The target is the CSD2 domain of exosome complex exonuclease RRP44 homolog A from Arabidopsis thaliana.

Target sequence: ALFVSKDRRIPKIRINTRQLQNLLDMRIVVAVDSWDRQSRYPSGHYVRPIGKIGDKETETEVVLIEND

Starting minibinder sequence: HNPLAEALRRLRFAVDVSADGIPIVEANLSLRELRRLLRIVRRDARSFSRNQREWLRDLLRRYRARLSDPNRRRITREIIDVIEAVQ

Folding the sequences together gives this model.
Amino acid sequence: ALFVSKDRRIPKIRINTRQLQNLLDMRIVVAVDSWDRQSRYPSGHYVRPIGKIGDKETETEVVLIEND
Amino acid sequence: HNPLAEALRRLRFAVDVSADGIPIVEANLSLRELRRLLRIVRRDARSFSRNQREWLRDLLRRYRARLSDPNRRRITREIIDVIEAVQ
């Protein structure tokens, strides 16, 4: 059987799943930490919540953060 | 050392936590930030892996599709073009 995914090539960020406990169905801010050349996706971490997915206020909040 | 990862560390990404976890670039990047990214990509894109180039291209295509500002659209297109030109 052909198991080539029909998923679009969606860019993803690898996050420690422990950081995501209790965040299901939330929109969150993440930051990238590193990216090994062999890895398909960058590694990153949870920063803060934005809000629940589908909430009008959450969907309109856009934060541009210049970080050191 | 990974210059792409260093460039991305300055950015923040809005991500939906679900079974499909789709990263969405929700911020309107300033023109300064986009120009900085263009410089880095022009300088270093040949050193990115194919996975890194494809990831960045796909992210920027999704981001650009949501932009209305013509200057940000043009610069983002330029970044994509540089990535796509790498053999």

Every structure and effect described here comes from computer prediction, not from measurement.

## Variant 1: Leu4→Ile + Leu8→Asp + Glu26→Ile

In the binder's first helix, Leu4 rests on target Trp35, and Leu8 on target Val32 and Trp35. Glu26, in its second strand, forms a salt bridge with target Arg27. Predicted affinity is essentially unchanged, so the starting design remains the parent sequence. Ile4 keeps its contact, Asp8 reaches only Val32, and Ile26 lies against Arg27 without pairing charges. The salt bridge appears dispensable in this combination.

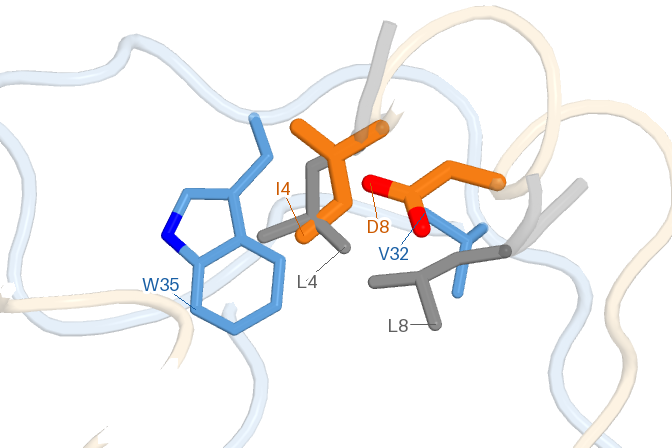
Leu4→Ile and Leu8→Asp beside target Val32 and Trp35, with old side chains gray, new ones orange and target residues blue. Dashes in these pictures mark polar contacts in a single prediction; the text goes by what most predictions agree on, which may be fewer bonds.

## Variant 2: Arg12→Met + Ala27→Leu + Leu29→Tyr

These binder residues occupy loops: Arg12 lies against target Val29 and Ala31, Ala27 grazes target Val62, and Leu29 meets target Leu64. The mutations decrease predicted affinity and are dropped. Met12 retains only Val29, Leu27 finds no stable partner, and Tyr29 merely brushes target Ile65. Poorer loop packing may be responsible, though no single mutation can be blamed.

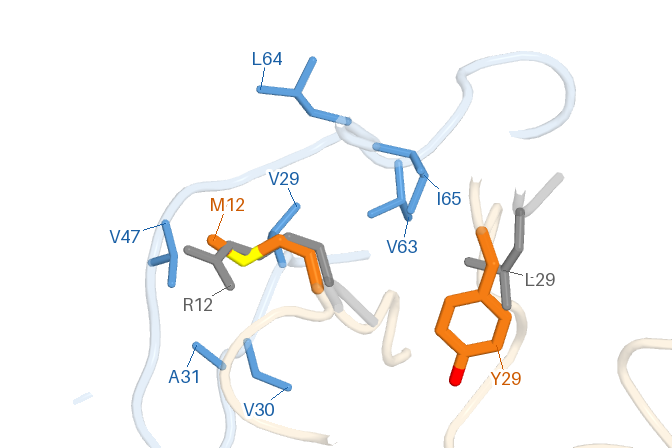
Arg12→Met and Leu29→Tyr among target residues including Val29, Ala31, Leu64 and Ile65.

## Variant 3: Pro23→Ala

Pro23, in the binder's second strand, makes glancing contact with target Ile10, Pro11 and Lys12. Predicted affinity holds steady, and the parent sequence stands. The binder shifts, but Ala23 only skims target Pro11, Ile13 and Val62. Removing the proline ring is apparently not enough to help.

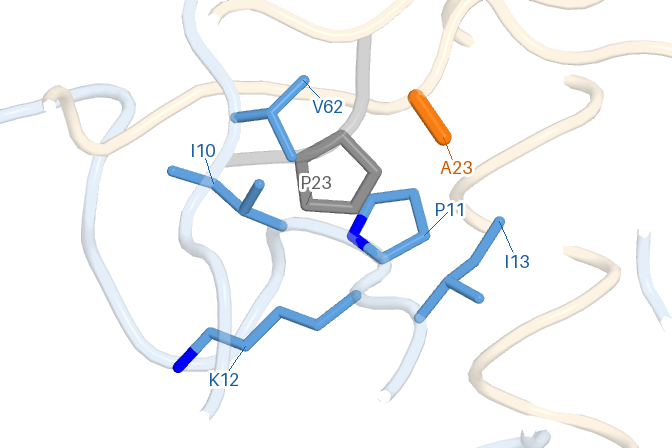
Pro23→Ala with target Ile10, Pro11, Lys12, Ile13 and Val62.

## Variant 4: Ala14→Trp

In the binder's first strand, Ala14 touches target Arg27. There is no appreciable change in predicted affinity, so alanine stays. The large indole adds contact with target Ile50 and Val62, while binder Phe13 loses target Ile13. The site evidently has room for bulk, but gains and losses may cancel.

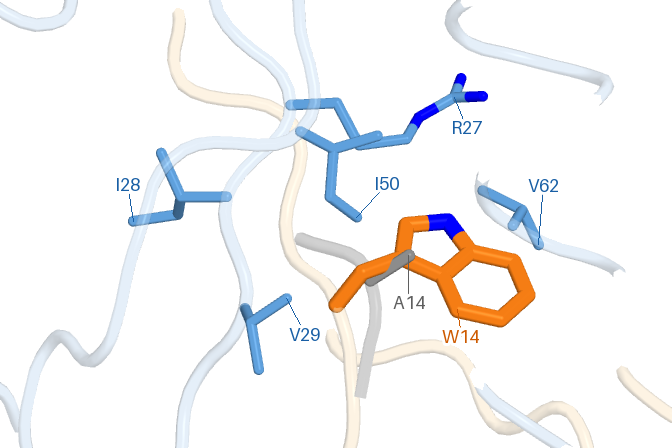
Ala14→Trp near target Arg27, Ile50 and Val62.

## Variant 5: Arg12→Tyr + Ala14→Phe + Asn51→Trp

Binder Arg12 contacts target Val29 and Ala31, Ala14 contacts target Arg27, and Asn51, in the third helix, contacts target Arg40. Predicted affinity stays about level, and the parent sequence is retained. Each aromatic ring extends its position's reach on the target: Tyr12 to Val47, Val63 and Ile65, Phe14 to Val29, Ile50, Glu61 and Val63, and Trp51 to Ser39. These contacts do not explain the absence of a gain.

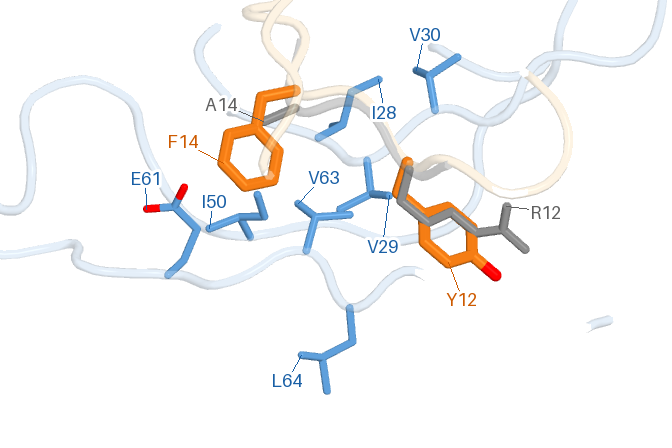
Arg12→Tyr and Ala14→Phe near target Val29, Ile50, Glu61 and Val63.

## Variant 6: Arg12→Leu + Val15→Leu + Trp55→Phe

Binder Arg12 covers target Val29 and Ala31, while Val15 pairs its backbone with target Ile28 and touches target Val30. Trp55, in the third helix, nestles among target Pro11, Trp35, Tyr41 and Pro42 and hydrogen-bonds to the backbone of target Lys12. Predicted affinity decreases sharply, and the variant is discarded. The binder cannot be placed reliably, so any explanation is tentative. Phenylalanine lacks tryptophan's hydrogen-bond donor, and Leu15 might crowd the paired strands.

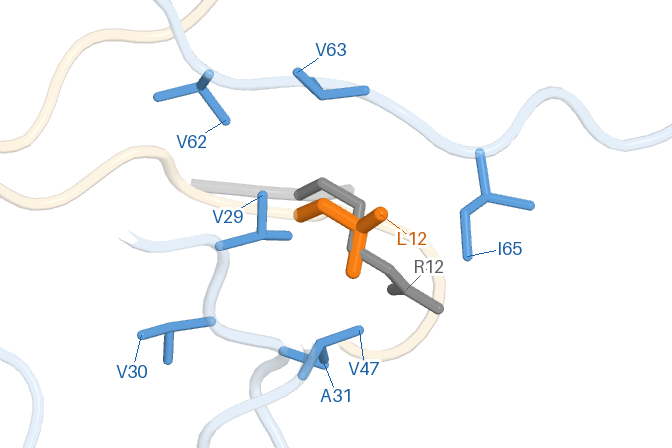
The Arg12→Leu site with target residues including Val29, Ala31 and Val47.

## Variant 7: Glu26→Gln + Ser30→Phe + Gln52→Trp

On the binder, Glu26 pairs with target Arg27, loop residue Ser30 grazes target Leu64 and Glu66, and third-helix Gln52 leans on target Trp35. A large decrease in predicted affinity rules out this set. No dependable model of the complex emerges. Since variant 1 tolerates losing the salt bridge, the bulky aromatics are plausible suspects, but neither is tested alone.

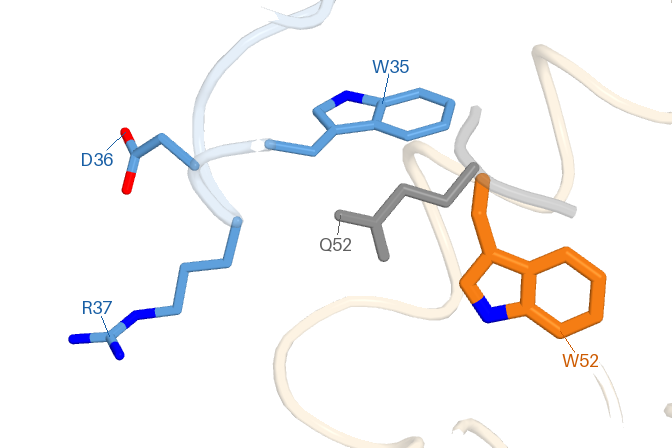
The Gln52→Trp site with target Trp35, Asp36 and Arg37.

## Variant 8: Arg9→Phe + Pro23→Ile + Glu33→Leu

Arg9, in the binder's first helix, hydrogen-bonds to the backbone of target Asp33. Pro23 skims target Ile10 through Lys12, and second-helix Glu33 touches target Leu64 near the like charge of target Glu66. Predicted affinity decreases, leaving the parent sequence in place. The binder shifts, and Phe9, Ile23 and Leu33 only brush target Val32, Ile10 and Asn67, respectively. The lost hydrogen bond and packing may outweigh any relief of repulsion.

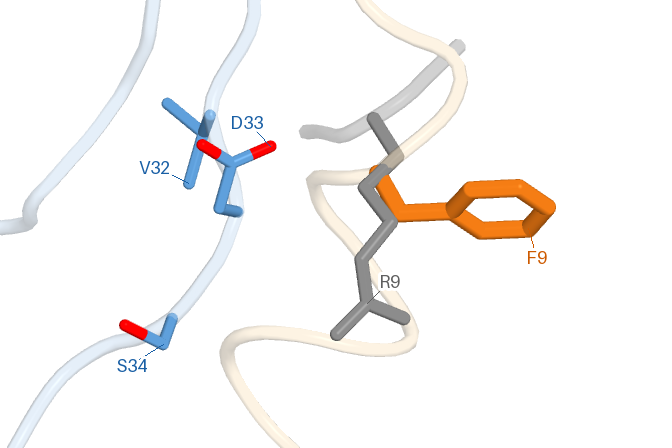
Arg9→Phe beside target Val32, Asp33 and Ser34.

## Variant 9: Leu29→Ile + Glu33→Met + Phe48→Glu

Binder Leu29 and Glu33 both meet target Leu64, while loop residue Phe48 lightly touches target Arg37. Together the mutations decrease predicted affinity greatly, and none is kept. Ile29 and Met33 make only faint contact with the target's C-terminal tail, and Glu48 has no lasting partner. The binder moves and its first helix loses contacts with target Ser34 and Trp35, which may contribute.

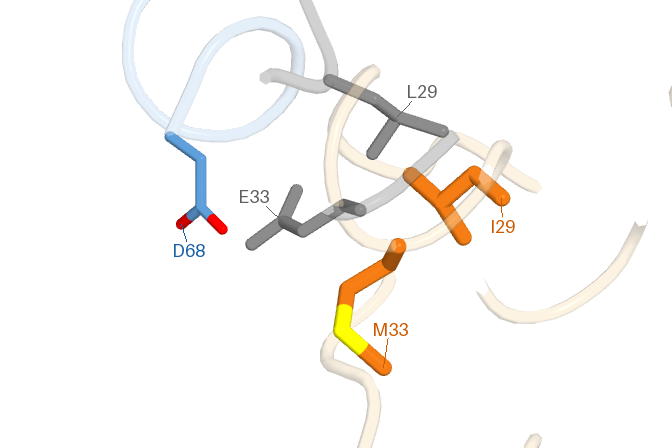
Glu33→Met and Leu29→Ile with target Asp68, the old binder superimposed on the new pose.

## Variant 10: Pro23→Asn

Binder Pro23 sits loosely beside target Ile10, Pro11 and Lys12. Predicted affinity increases slightly, and this variant becomes the parent sequence. Asn23 settles against Ile10 and hydrogen-bonds to Lys12, while binder Ile24 gains a backbone hydrogen bond with target Pro11. Because alanine brings no benefit here, the polar amide probably matters beyond the removal of proline.

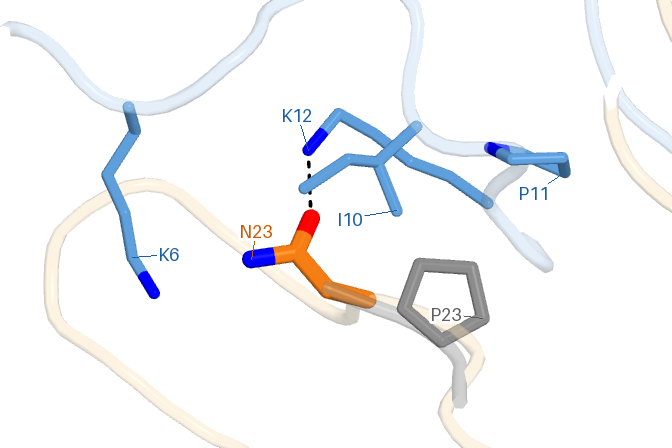
Pro23→Asn with target Lys6, Ile10, Pro11 and Lys12.

## Variant 11: Val15→Ala

Val15, in the binder's first strand, pairs its backbone with target Ile28 and now presses against both that residue and target Val30. Predicted affinity increases, and the mutation is carried forward. Ala15 keeps the backbone bond and the Val30 contact. Binder Val17 gains target Leu24, and binder Ile22 pairs its backbone with target Ile13. A smaller side chain may let both strands seat more closely.

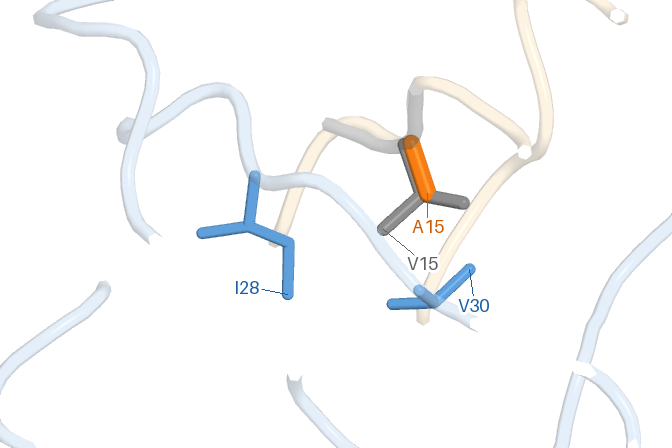
Val15→Ala beside target Ile28 and Val30.

## Variant 12: Asn2→Ser + Leu11→Ile + Leu59→Phe

Near the binder's N-terminus, Asn2 touches target Trp35 and hydrogen-bonds to its backbone. Loop residue Leu11 grazes target Ala31, and third-helix Leu59 rests on target Pro11. An increase in predicted affinity brings all three mutations into the parent sequence. Ser2 and Phe59 preserve the old contacts, and Ile11 remains peripheral. Nearby, binder Arg10 gains a backbone hydrogen bond and Arg12 a salt bridge, both with target Asp68. The benefit may therefore be indirect, and cannot be assigned to one mutation.

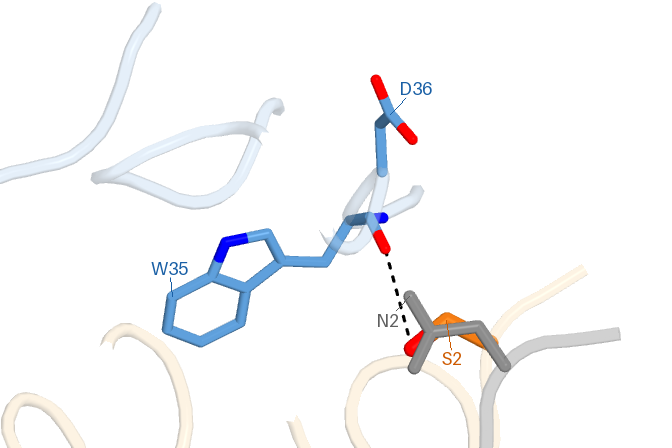
Asn2→Ser beside target Trp35 and Asp36.

## Variant 13: Ser18→Asn

Ser18, in the binder's first strand, lies just within reach of target Leu24. Predicted affinity hardly moves, and serine is retained. Asn18 only brushes target Leu24 and Ile53, suggesting that this position contributes little.

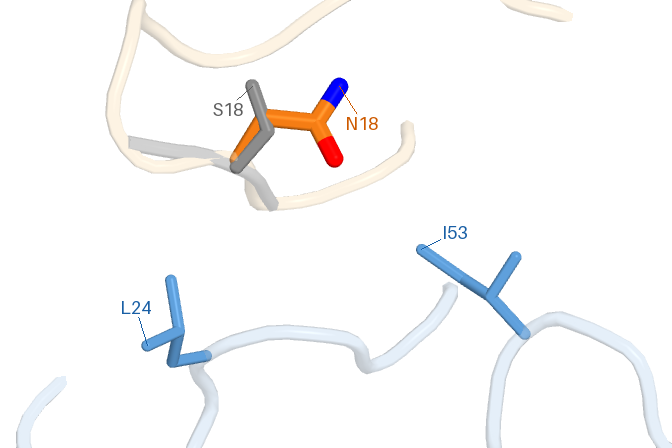
Ser18→Asn with target Leu24 and Ile53.

## Variant 14: Ile24→Val

In the binder's second strand, Ile24 pairs its backbone with target Pro11 and lies across target Pro11, Lys12 and Ile13. The mutation decreases predicted affinity and is not adopted. Val24 keeps the same partners, but binder Ser2 and Arg10 lose their hydrogen bonds to target Trp35 and Asp68. Valine, one methylene smaller, may fill the site less snugly.

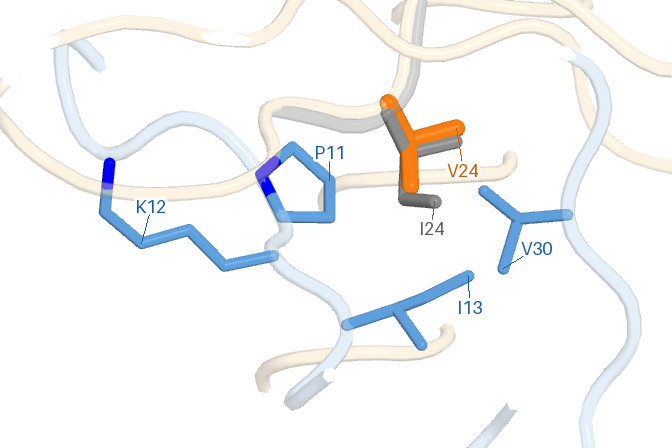
Ile24→Val with target Pro11, Lys12, Ile13 and Val30.

## The final design and the target's preferences

The best design is variant 12, carrying Asn2→Ser + Leu11→Ile + Val15→Ala + Pro23→Asn + Leu59→Phe. Its predicted affinity is far above that of the starting design, and its interface is modelled with confidence.

Final sequence: HSPLAEALRRIRFAADVSADGINIVEANLSLRELRRLLRIVRRDARSFSRNQREWLRDFLRRYRARLSDPNRRRITREIIDVIEAVQ

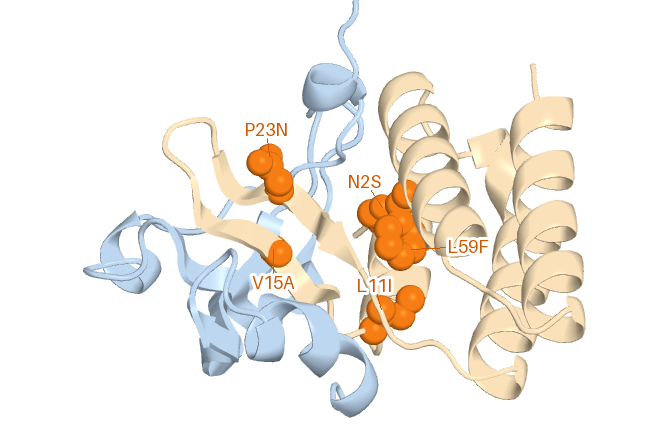
The final complex, with the target pale blue, the binder pale orange and mutated side chains as orange spheres.

The predictions favor a binder that pairs backbones with two stretches of the target: binder positions 13 to 17 with target Asp25 through Val30, and positions 22 to 24 with target Pro11 through Ile13. Single mutations give the clearest preferences: a small alanine at 15, isoleucine over valine at 24 and, more modestly, a hydrogen-bonding asparagine at 23.

Around these strands, the favored design places hydrophobic Leu4, Leu8 and Trp55 against target Trp35, and aromatic Trp55 and Phe59 against target Pro11. Binder Asp16 and Arg12 supply complementary charges for target Arg27 and Asp68.

Extra aromatic bulk at binder position 14 brings no predicted gain. The predictions also disfavor combinations that replace binder Trp55, Gln52 or Leu29, or that put nonaromatic hydrophobic residues at 12 or 33, although those mutations are never tested singly.